Student: The target is a DUF2281 domain-containing protein from Dyella, or possibly one domain of it, and the binder is an antibody Fv.

Target sequence: MDQDALYTKAVRLREILNDLSPSSEAAQTLLAAIGPLLERAISREVSAPLERHMPGGHMVWVEESLRDFPELEEAYAQFQNEILGGR

Starting heavy chain (HC) and light chain (LC): VH: EVQLVQSGAEVKKPGASVKVSCKASGYTFTSYYMYWVRQAPGQGLEWIGEIYPSTGLTNFNEKFKSRATLTVDTSTSTAYLELSSLRSEDTAVYYCARLSNDNYWGQGTLVTVSS VL: DIQMTQSPSSLSASVGDRVTITCKASQNIIKFLAWFQQKPGKAPKGLIYSASKLFSGVPSRFSGSGSGTDFTLTISSLQPEDFATYYCQQVYEGPYTFGQGTKVEIK

The predicted pose of the binder on its target:
């Protein structure tokens, strides 16, 4: 797990979710699920890879309003891959 | 028209492996997770795992993680579930599904494991 | 793992009845809850996602509510085609577990 890559991917994912949240209840819900983890990653407080996938992943794929924003799908996948140890 | 068409029923012996295919058509295959669920006879539903075809990223139920492999072939728009070291309790109908605010399911593939 | 407990396990009802099925999660899952319908010999069909949102093509007599740990599926006026088994599924944290199911039968 690369701490600089994790930071960069966390910042990008947070930025996208914050941009969407004013107009998307789905984005607000996803941010509520993973926001604390994003803040830990940005603060460099994630000391080991997660053993499970982070919460909320199904929301990104099931919620059609979020699918209008493919950058979110990519950013989510990149951050999750990094926090699982860079598989 | 979105379709998910699965491979046919399989009969296997304990210890063998099975590979179930799920061929997708009518949508952009790489843009949606492929979901795998099974149902033993007379029982409820059990989530096996999922794969995102564009990246190959997978998420598994830990119960299956050591024995299950999820793969895709993007050139044929086909997803695969392979389950190894089969046991009689793996006898089930196996489904693939595409997730979105629409959902589409394959027709199911019966895998029977018996000696 | 997050356990999902449905109530009741089965019920008998008549056409036109209001039917309520509940689902309880063993921990807070926010709104990451889906409902499915399954008829014998058929694949499941998604009804509700994100606790309260209808999948495309699902009749408006189906509704979902709740957040946190307690969730409800309601059929406002039961139709003949609604006799089936209903499952909830949490999609908050893997493994994405299902409830044990609720069978809705003709009275």
């Amino acid at each position: 797990m690369d701490q600089d890559a994790l930071y960069t991917k966390a910042v990008r994912l947070r930025e996208i979710l914050n941009d969407l949240s004013p107009s998307s209840e789905a984005a607000q819900t996803l941010l509520a699920a993973i926001g604390p983890l994003l803040e830990r990653a940005i603060s460099r407080e994630v000391s080991a890879p997660l053993e499970r996938h982070m919460p909320g992943g199904h929301m990104v794929w099931v919620e059609e309003s979020l699918r209008d924003f493919p950058e979110l799908e990519e950013a989510y996948a990149q951050f999750q891959n990094e926090i699982l140890g860079g598989r | 028209e979105v379709q998910l068409v699965q491979s046919g029923a399989e009969v296997k012996k304990p210890g063998a492996s099975v590979k179930v295919s799920c061929k997708a058509s009518g949508y952009t295959f790489t843009s949606y997770y492929m979901y795998w669920v099974r149902q033993a006879p007379g029982q409820g539903l059990e989530w096996i795992g999922e794969i995102y075809p564009s990246t190959g990223l997978t998420n598994f139920n830990e119960k299956f993680k050591s024995r299950a492999t999820l793969t895709v072939d993007t050139s044929t728009s086909t997803a695969y579930l392979e389950l190894s070291s089969l046991r009689s309790e793996d006898t089930a109908v196996y489904y693939c599904a595409r997730l979105s605010n629409d959902n589409y399911w394959g027709q199911g593939t019966l895998v029977t494991v018996s000696s | 793992d997050i356990q999902m407990t449905q109530s009741p396990s089965s019920l008998s009802a008549s056409v036109g009845d209001r039917v309520t099925i509940t689902c309880k999660a063993s921990q807070n899952i926010i709104k990451f809850l889906a409902w499915f319908q399954q008829k014998p010999g058929k694949a499941p069909k998604g009804l509700i996602y994100s606790a309260s949102k209808l999948f495309s093509g699902v009749p408006s007599r189906f509704s979902g509510s709740g957040s946190g740990t307690d969730f409800t599926l309601t059929i406002s006026s039961l139709q003949p085609e609604d006799f089936a088994t209903y499952y909830c599924q949490q999609v908050y944290e893997g493994p994405y577990t299902f409830g044990q199911g609720t069978k809705v039968e003709i009275k």

Where does the antibody sit?

Tutor: On a surface of helices and loops. The LC covers the helix around T29 and A33, the HC reaches W61, R67 and E73, and both meet the stretch from R52 to E64. Residues without HC or LC are the target's, and numbering is sequential along each chain, not an antibody scheme. All structures and outcomes here are computed; none is measured.

Student: Each trial mutates the best design so far, the incumbent. What comes of HC Y52→K in CDR-H2 with LC Y92→L in CDR-L3?

Tutor: The pair is predicted to bind better and becomes the incumbent. HC K52 still lies against W61, but replaces tyrosine's hydrogen bond to E73 with a salt bridge. Lysine plausibly suits this spot, offering a greasy stem and a positive tip. LC L92 gives up A33 while keeping P55 and a backbone hydrogen bond to G56. Neither mutation can take the credit alone.

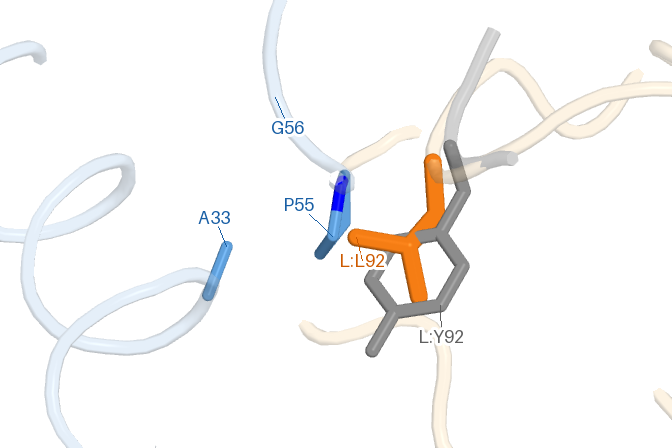
LC Y92→L near A33, P55 and G56, with the old side chain gray, the new one orange and target residues blue. These views use one predicted model apiece and draw its polar contacts as dashes; only those that persist from model to model count as bonds in the text.

Student: What about HC S100→P and HC N101→K in CDR-H3, with LC V91→L and LC G94→L?

Tutor: Predicted binding is worse, so the incumbent stays. HC K101 gains a salt bridge to E64, and LC L91 keeps the contact with H58. But HC P100 rests on V62 without serine's hydrogen bond to E64, and LC L94 loses the backbone bond to R52. Those losses may outweigh the new charge pair.

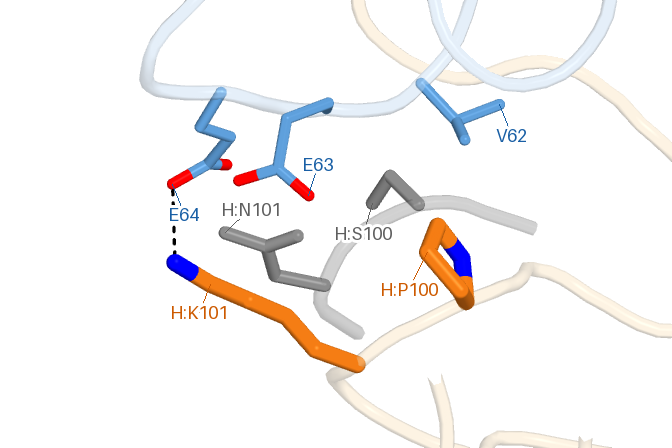
HC N101→K and HC S100→P near V62, E63 and E64.

Student: And HC Y33→K in CDR-H1 with HC N101→S?

Tutor: That design is predicted to bind far worse and is dropped. Lysine lies against W61 as tyrosine did, while HC S101 exchanges packing on E64 for a backbone hydrogen bond to V62. Such modest changes don't explain so large a fall.

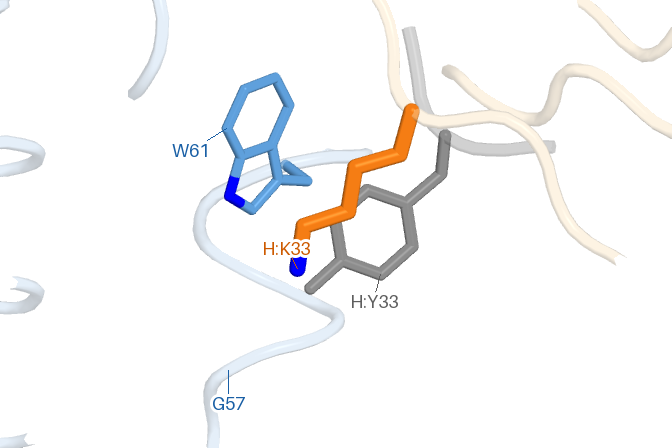
HC Y33→K beside G57 and W61.

Student: Suppose HC Y33→K comes with HC L99→Y in CDR-H3.

Tutor: This is predicted to bind better, and both mutations carry forward. Leucine only grazed V62, whereas HC Y99 presses against H58 and V62, so the larger ring probably fills spare room. HC K33 stays on W61. Elsewhere, LC S50 gains a hydrogen bond to E63, while HC S100 loses its bond to E64 and LC D1 its salt bridge to R52. Evidently HC K33 can be accommodated, though its own contribution is unknown.

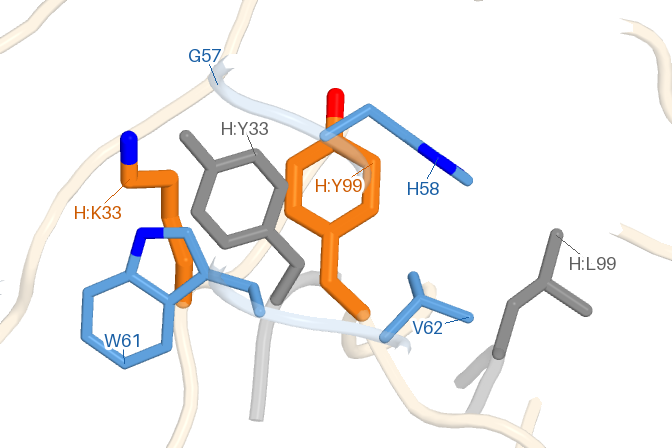
HC Y33→K and HC L99→Y with G57, H58, W61 and V62.

Student: How do HC S100→Y, HC N101→D, LC K53→R and LC V91→N fare?

Tutor: Far worse in predicted binding, and they are discarded. The complex has no reliable modelled arrangement, so the new contacts are unknown. Aspartate might repel E64, and asparagine puts a polar group where valine met H58. Tyrosine adds bulk near W61 and V62, and arginine reshapes the charge facing E63. Any could contribute.

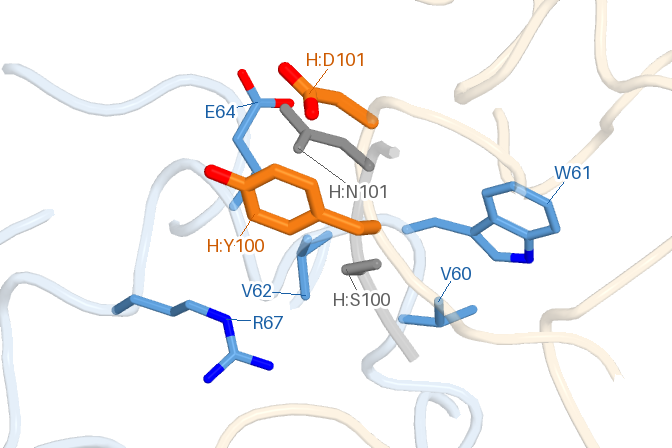
HC S100→Y and HC N101→D near W61, V62, E64 and R67.

Student: What happens with HC Y32→F and HC Y99→E?

Tutor: The variant is predicted to bind worse and is set aside. HC F32 retains the contact with R67. HC E99 hydrogen-bonds to H58 and touches W61, but leaves V62. A carboxylate may be a poor substitute for a ring beside that nonpolar residue.

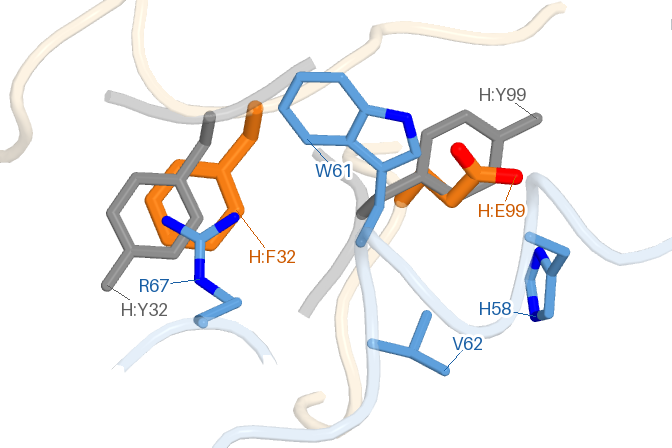
HC Y99→E and HC Y32→F with H58, W61, V62 and R67.

Student: And HC L57→S alone, in CDR-H2?

Tutor: It is predicted to bind better, giving a new incumbent. The leucine touched H53 in the starting design, but by now has no lasting target contact, and neither does serine. The contacts leave this gain unexplained.

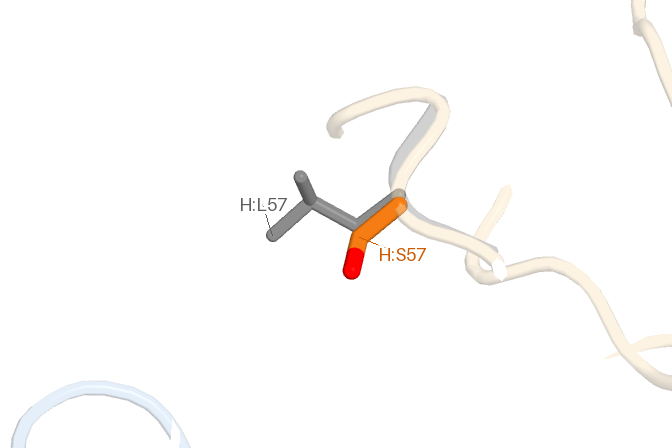
HC L57→S, with no target residue near enough to draw.

Student: What does HC N101→S do by itself?

Tutor: Predicted binding becomes far worse, so asparagine stays. Asparagine only brushes V62 and E64, while serine forms a hydrogen bond to E64. That looks like a gain, which shows how poorly one added bond can forecast an outcome.

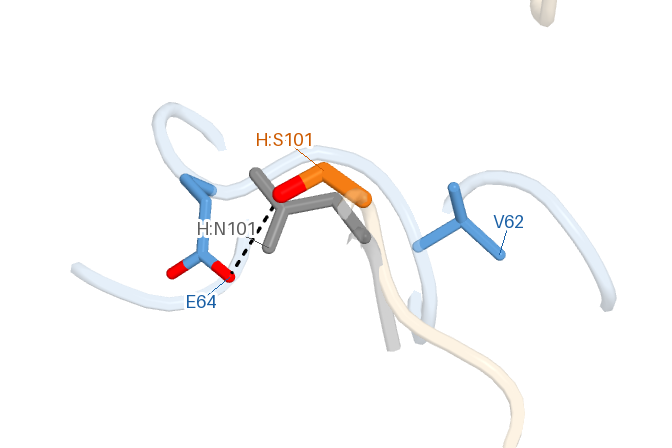
HC N101→S beside V62 and E64.

Student: How about LC G94→S in CDR-L3?

Tutor: The design is predicted to bind better and takes over. Glycine has been just skimming H53; serine restores the backbone hydrogen bond to R52 seen at the start. HC N59 also settles against H53 as HC W47 and HC F60 let go. Perhaps a small side chain steadies the loop where the bulkier leucine, tried earlier, could not.

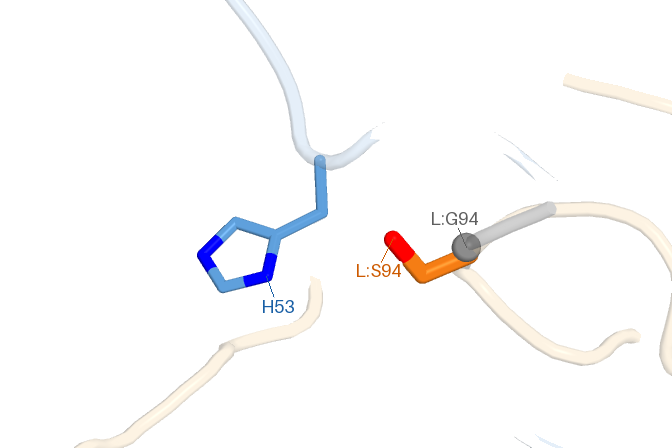
LC G94→S beside H53.

Student: What of HC S31→Y in CDR-H1 with LC L92→I?

Tutor: Together they are predicted to bind worse, and neither is kept. Both preserve their backbone hydrogen bonds, HC Y31 to R67 and LC I92 to G56. However, LC I92 and LC E93 no longer rest on P55, and HC Y32 leaves R67. Isoleucine branches closer to the backbone than leucine and may fit the proline less well.

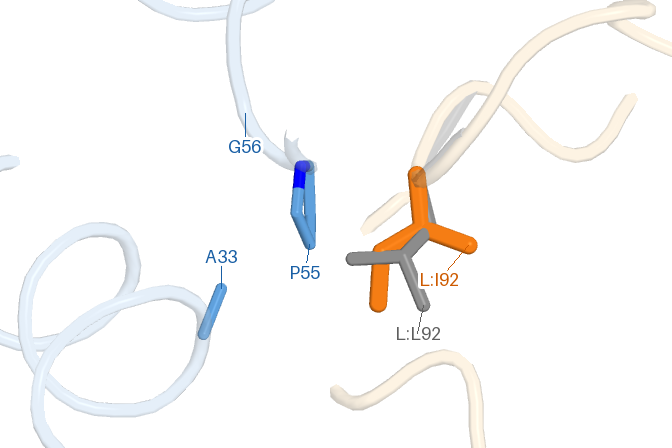
LC L92→I near A33, P55 and G56.

Student: And HC S100→F with LC F32→Y, LC Y49→N and LC E93→T?

Tutor: This set is predicted to bind far worse and is rejected. No dependable binding position emerges, so only the old contacts offer clues. LC F32 sits among T29, A33, G56 and M59, where a hydroxyl may not fit. LC Y49, a framework residue, covers V62 and E63, and LC E93 pairs with R52. HC position 100 also receives a large ring again. The blame can't be apportioned.

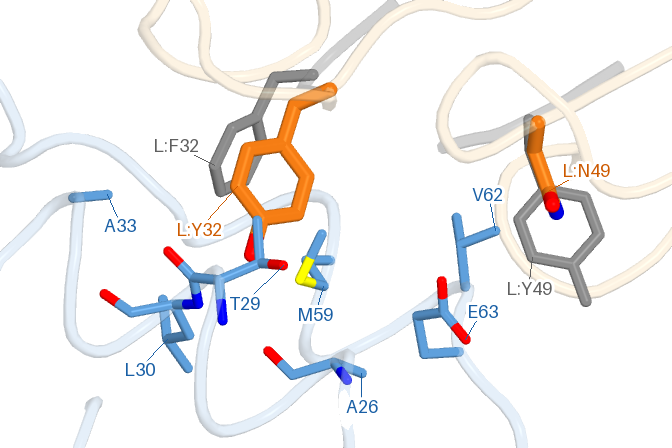
LC F32→Y and LC Y49→N, laid onto the earlier design's pose, near T29, A33, M59, V62 and E63.

Student: What follows from HC Y99→L, HC N101→G, LC L92→F and LC E93→D?

Tutor: Far worse predicted binding, leaving the incumbent in place. HC L99 only grazes H58, W61 and V62, though HC Y35 now engages H58 and HC G101 makes a backbone bond to V62. LC F92 reaches A33 and P55 but loses the bond to G56. LC D93 keeps the charge without the salt bridge, presumably because aspartate is too short to reach R52 well.

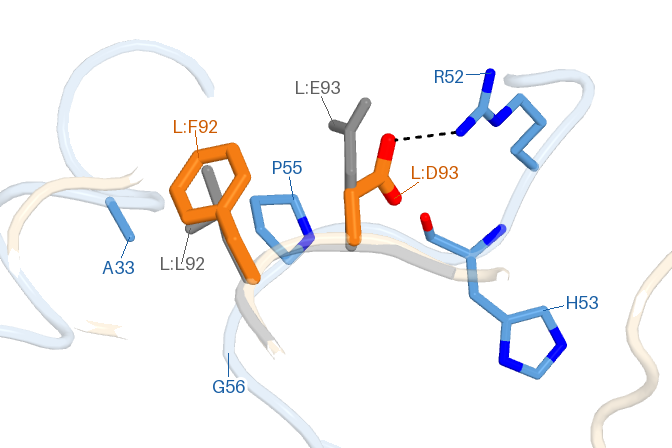
LC L92→F and LC E93→D with A33, R52, H53, P55 and G56.

Student: And HC Y99→N with LC E93→F?

Tutor: They are predicted to bind worse and go no further. HC N99 hydrogen-bonds to H58 but loses the ring's packing on H58 and V62. LC F93 keeps P55 but has no charge to offer R52. As with glutamate at HC position 99, a polar bond seems not to replace broad contact.

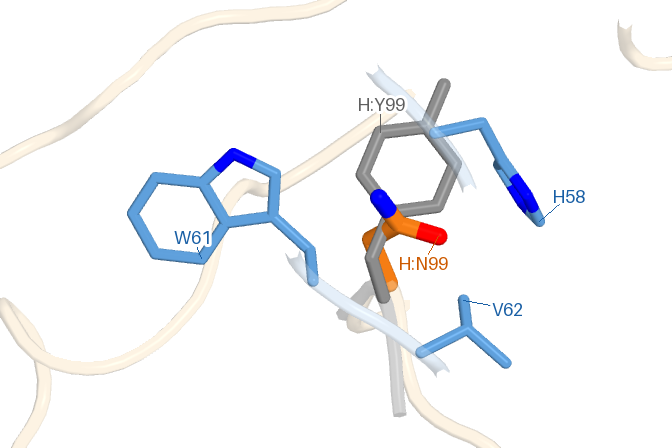
HC Y99→N near H58, W61 and V62.

Student: What about HC N103→S alone, in CDR-H3?

Tutor: Binding is predicted to be far worse, so it isn't adopted. Neither residue holds a target contact. An effect on loop shape is conceivable, but the contacts give no answer.

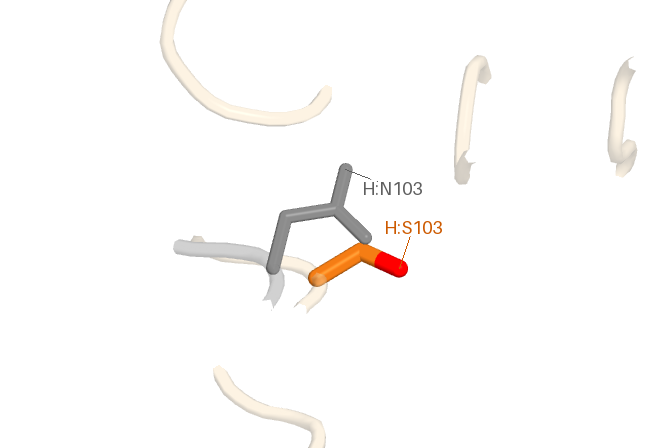
HC N103→S, with no target residue within drawing range.

Student: Suppose HC N101→S and HC N103→S are combined with HC M34→I in CDR-H1 and LC F55→Y in CDR-L2.

Tutor: The combination is predicted to bind better, and all four enter the incumbent. HC S101 hydrogen-bonds to E64, just as it did alone, and the other three have no persistent target contact before or after. Each serine was strongly unfavorable by itself, so their effects depend on context. The mutations may jointly adjust the loops, but the contacts don't show how.

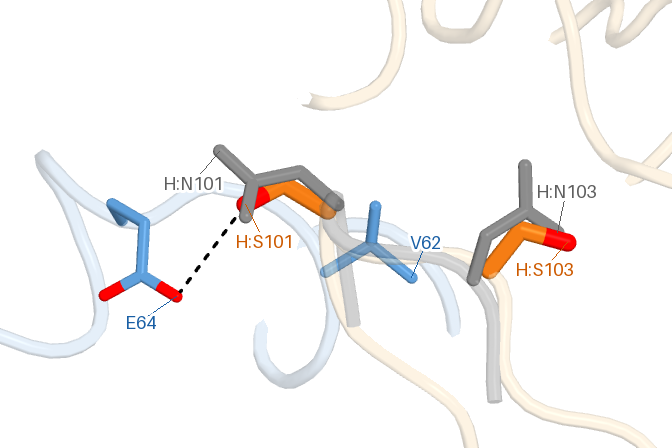
HC N101→S and HC N103→S near V62 and E64.

Student: How do LC E93→L and LC P95→Y do in CDR-L3?

Tutor: The prediction is worse binding, so both are dropped. LC Y95 leans on R52, which proline scarcely reached, but LC L93 loses the salt bridge and most of its contact with P55. Removing proline may also loosen the loop.

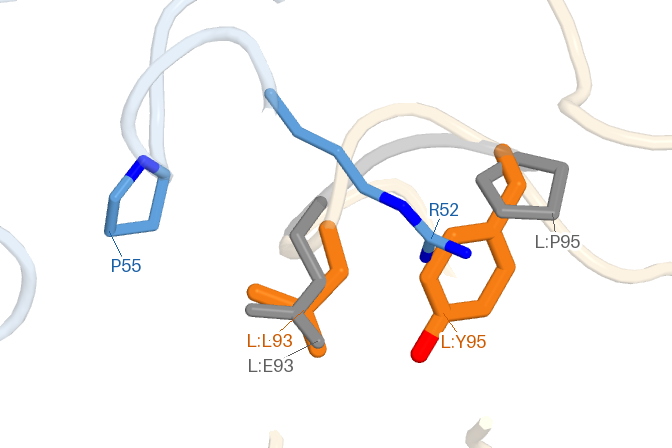
LC E93→L and LC P95→Y beside R52 and P55.

Student: And LC I30→L in CDR-L1?

Tutor: Predicted binding is about the same, and the incumbent stands. Both side chains cover A32 and A33, suggesting that either nonpolar shape will do. The salt bridge between LC E93 and R52 disappears too, so that bond alone may not be decisive.

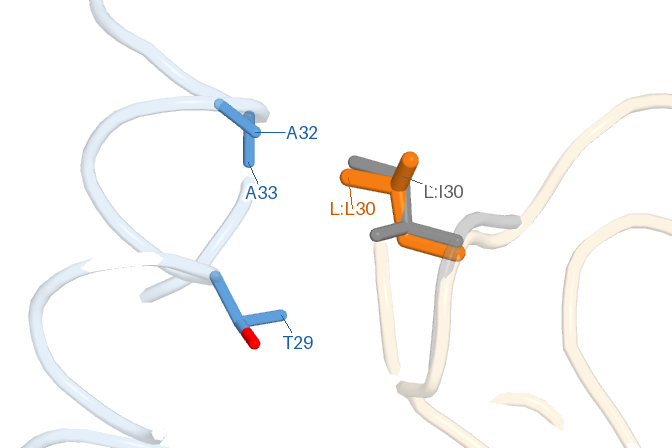
LC I30→L near T29, A32 and A33.

Student: Which design is best overall?

Tutor: The incumbent, which is predicted to bind far better than the start and has a confidently modelled interface. It carries HC Y33→K, HC M34→I, HC Y52→K, HC L57→S, HC L99→Y, HC N101→S and HC N103→S, plus LC F55→Y, LC Y92→L and LC G94→S.

Its sequences: VH: EVQLVQSGAEVKKPGASVKVSCKASGYTFTSYKIYWVRQAPGQGLEWIGEIKPSTGSTNFNEKFKSRATLTVDTSTSTAYLELSSLRSEDTAVYYCARYSSDSYWGQGTLVTVSS VL: DIQMTQSPSSLSASVGDRVTITCKASQNIIKFLAWFQQKPGKAPKGLIYSASKLYSGVPSRFSGSGSGTDFTLTISSLQPEDFATYYCQQVLESPYTFGQGTKVEIK

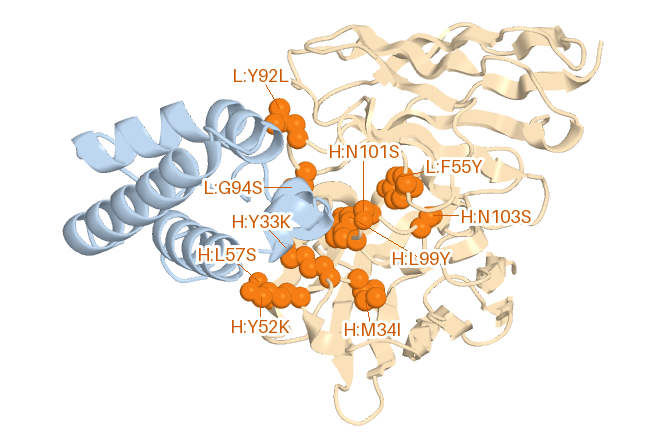
The whole final complex, with the target pale blue, the binder pale orange and side chains that differ from the start as orange spheres.

Student: So what does this target want from a binder?

Tutor: The predictions favor nonpolar cover ringed by complementary charges. In the middle, HC Y99 lays a ring on H58 and V62, helped by LC V91 and LC Y96 on H58 and LC Y49 on V62. HC K33 and HC K52 lie against W61, LC L92 meets P55, and LC F32 and LC I30 cover the helix around A33. Around these, HC K52 pairs with E73, LC K53 with E63, LC K31 with E25, and LC E93 with R52. A small serine at LC position 94 suits the backbone bond to R52.

The predictions lean against replacing HC Y99 or LC E93 and against large rings at HC position 100, though that evidence comes from grouped mutations. They also disfavor taking HC S101 or HC S103 singly: those serines are favored only as a pair accompanied by HC I34 and LC Y55.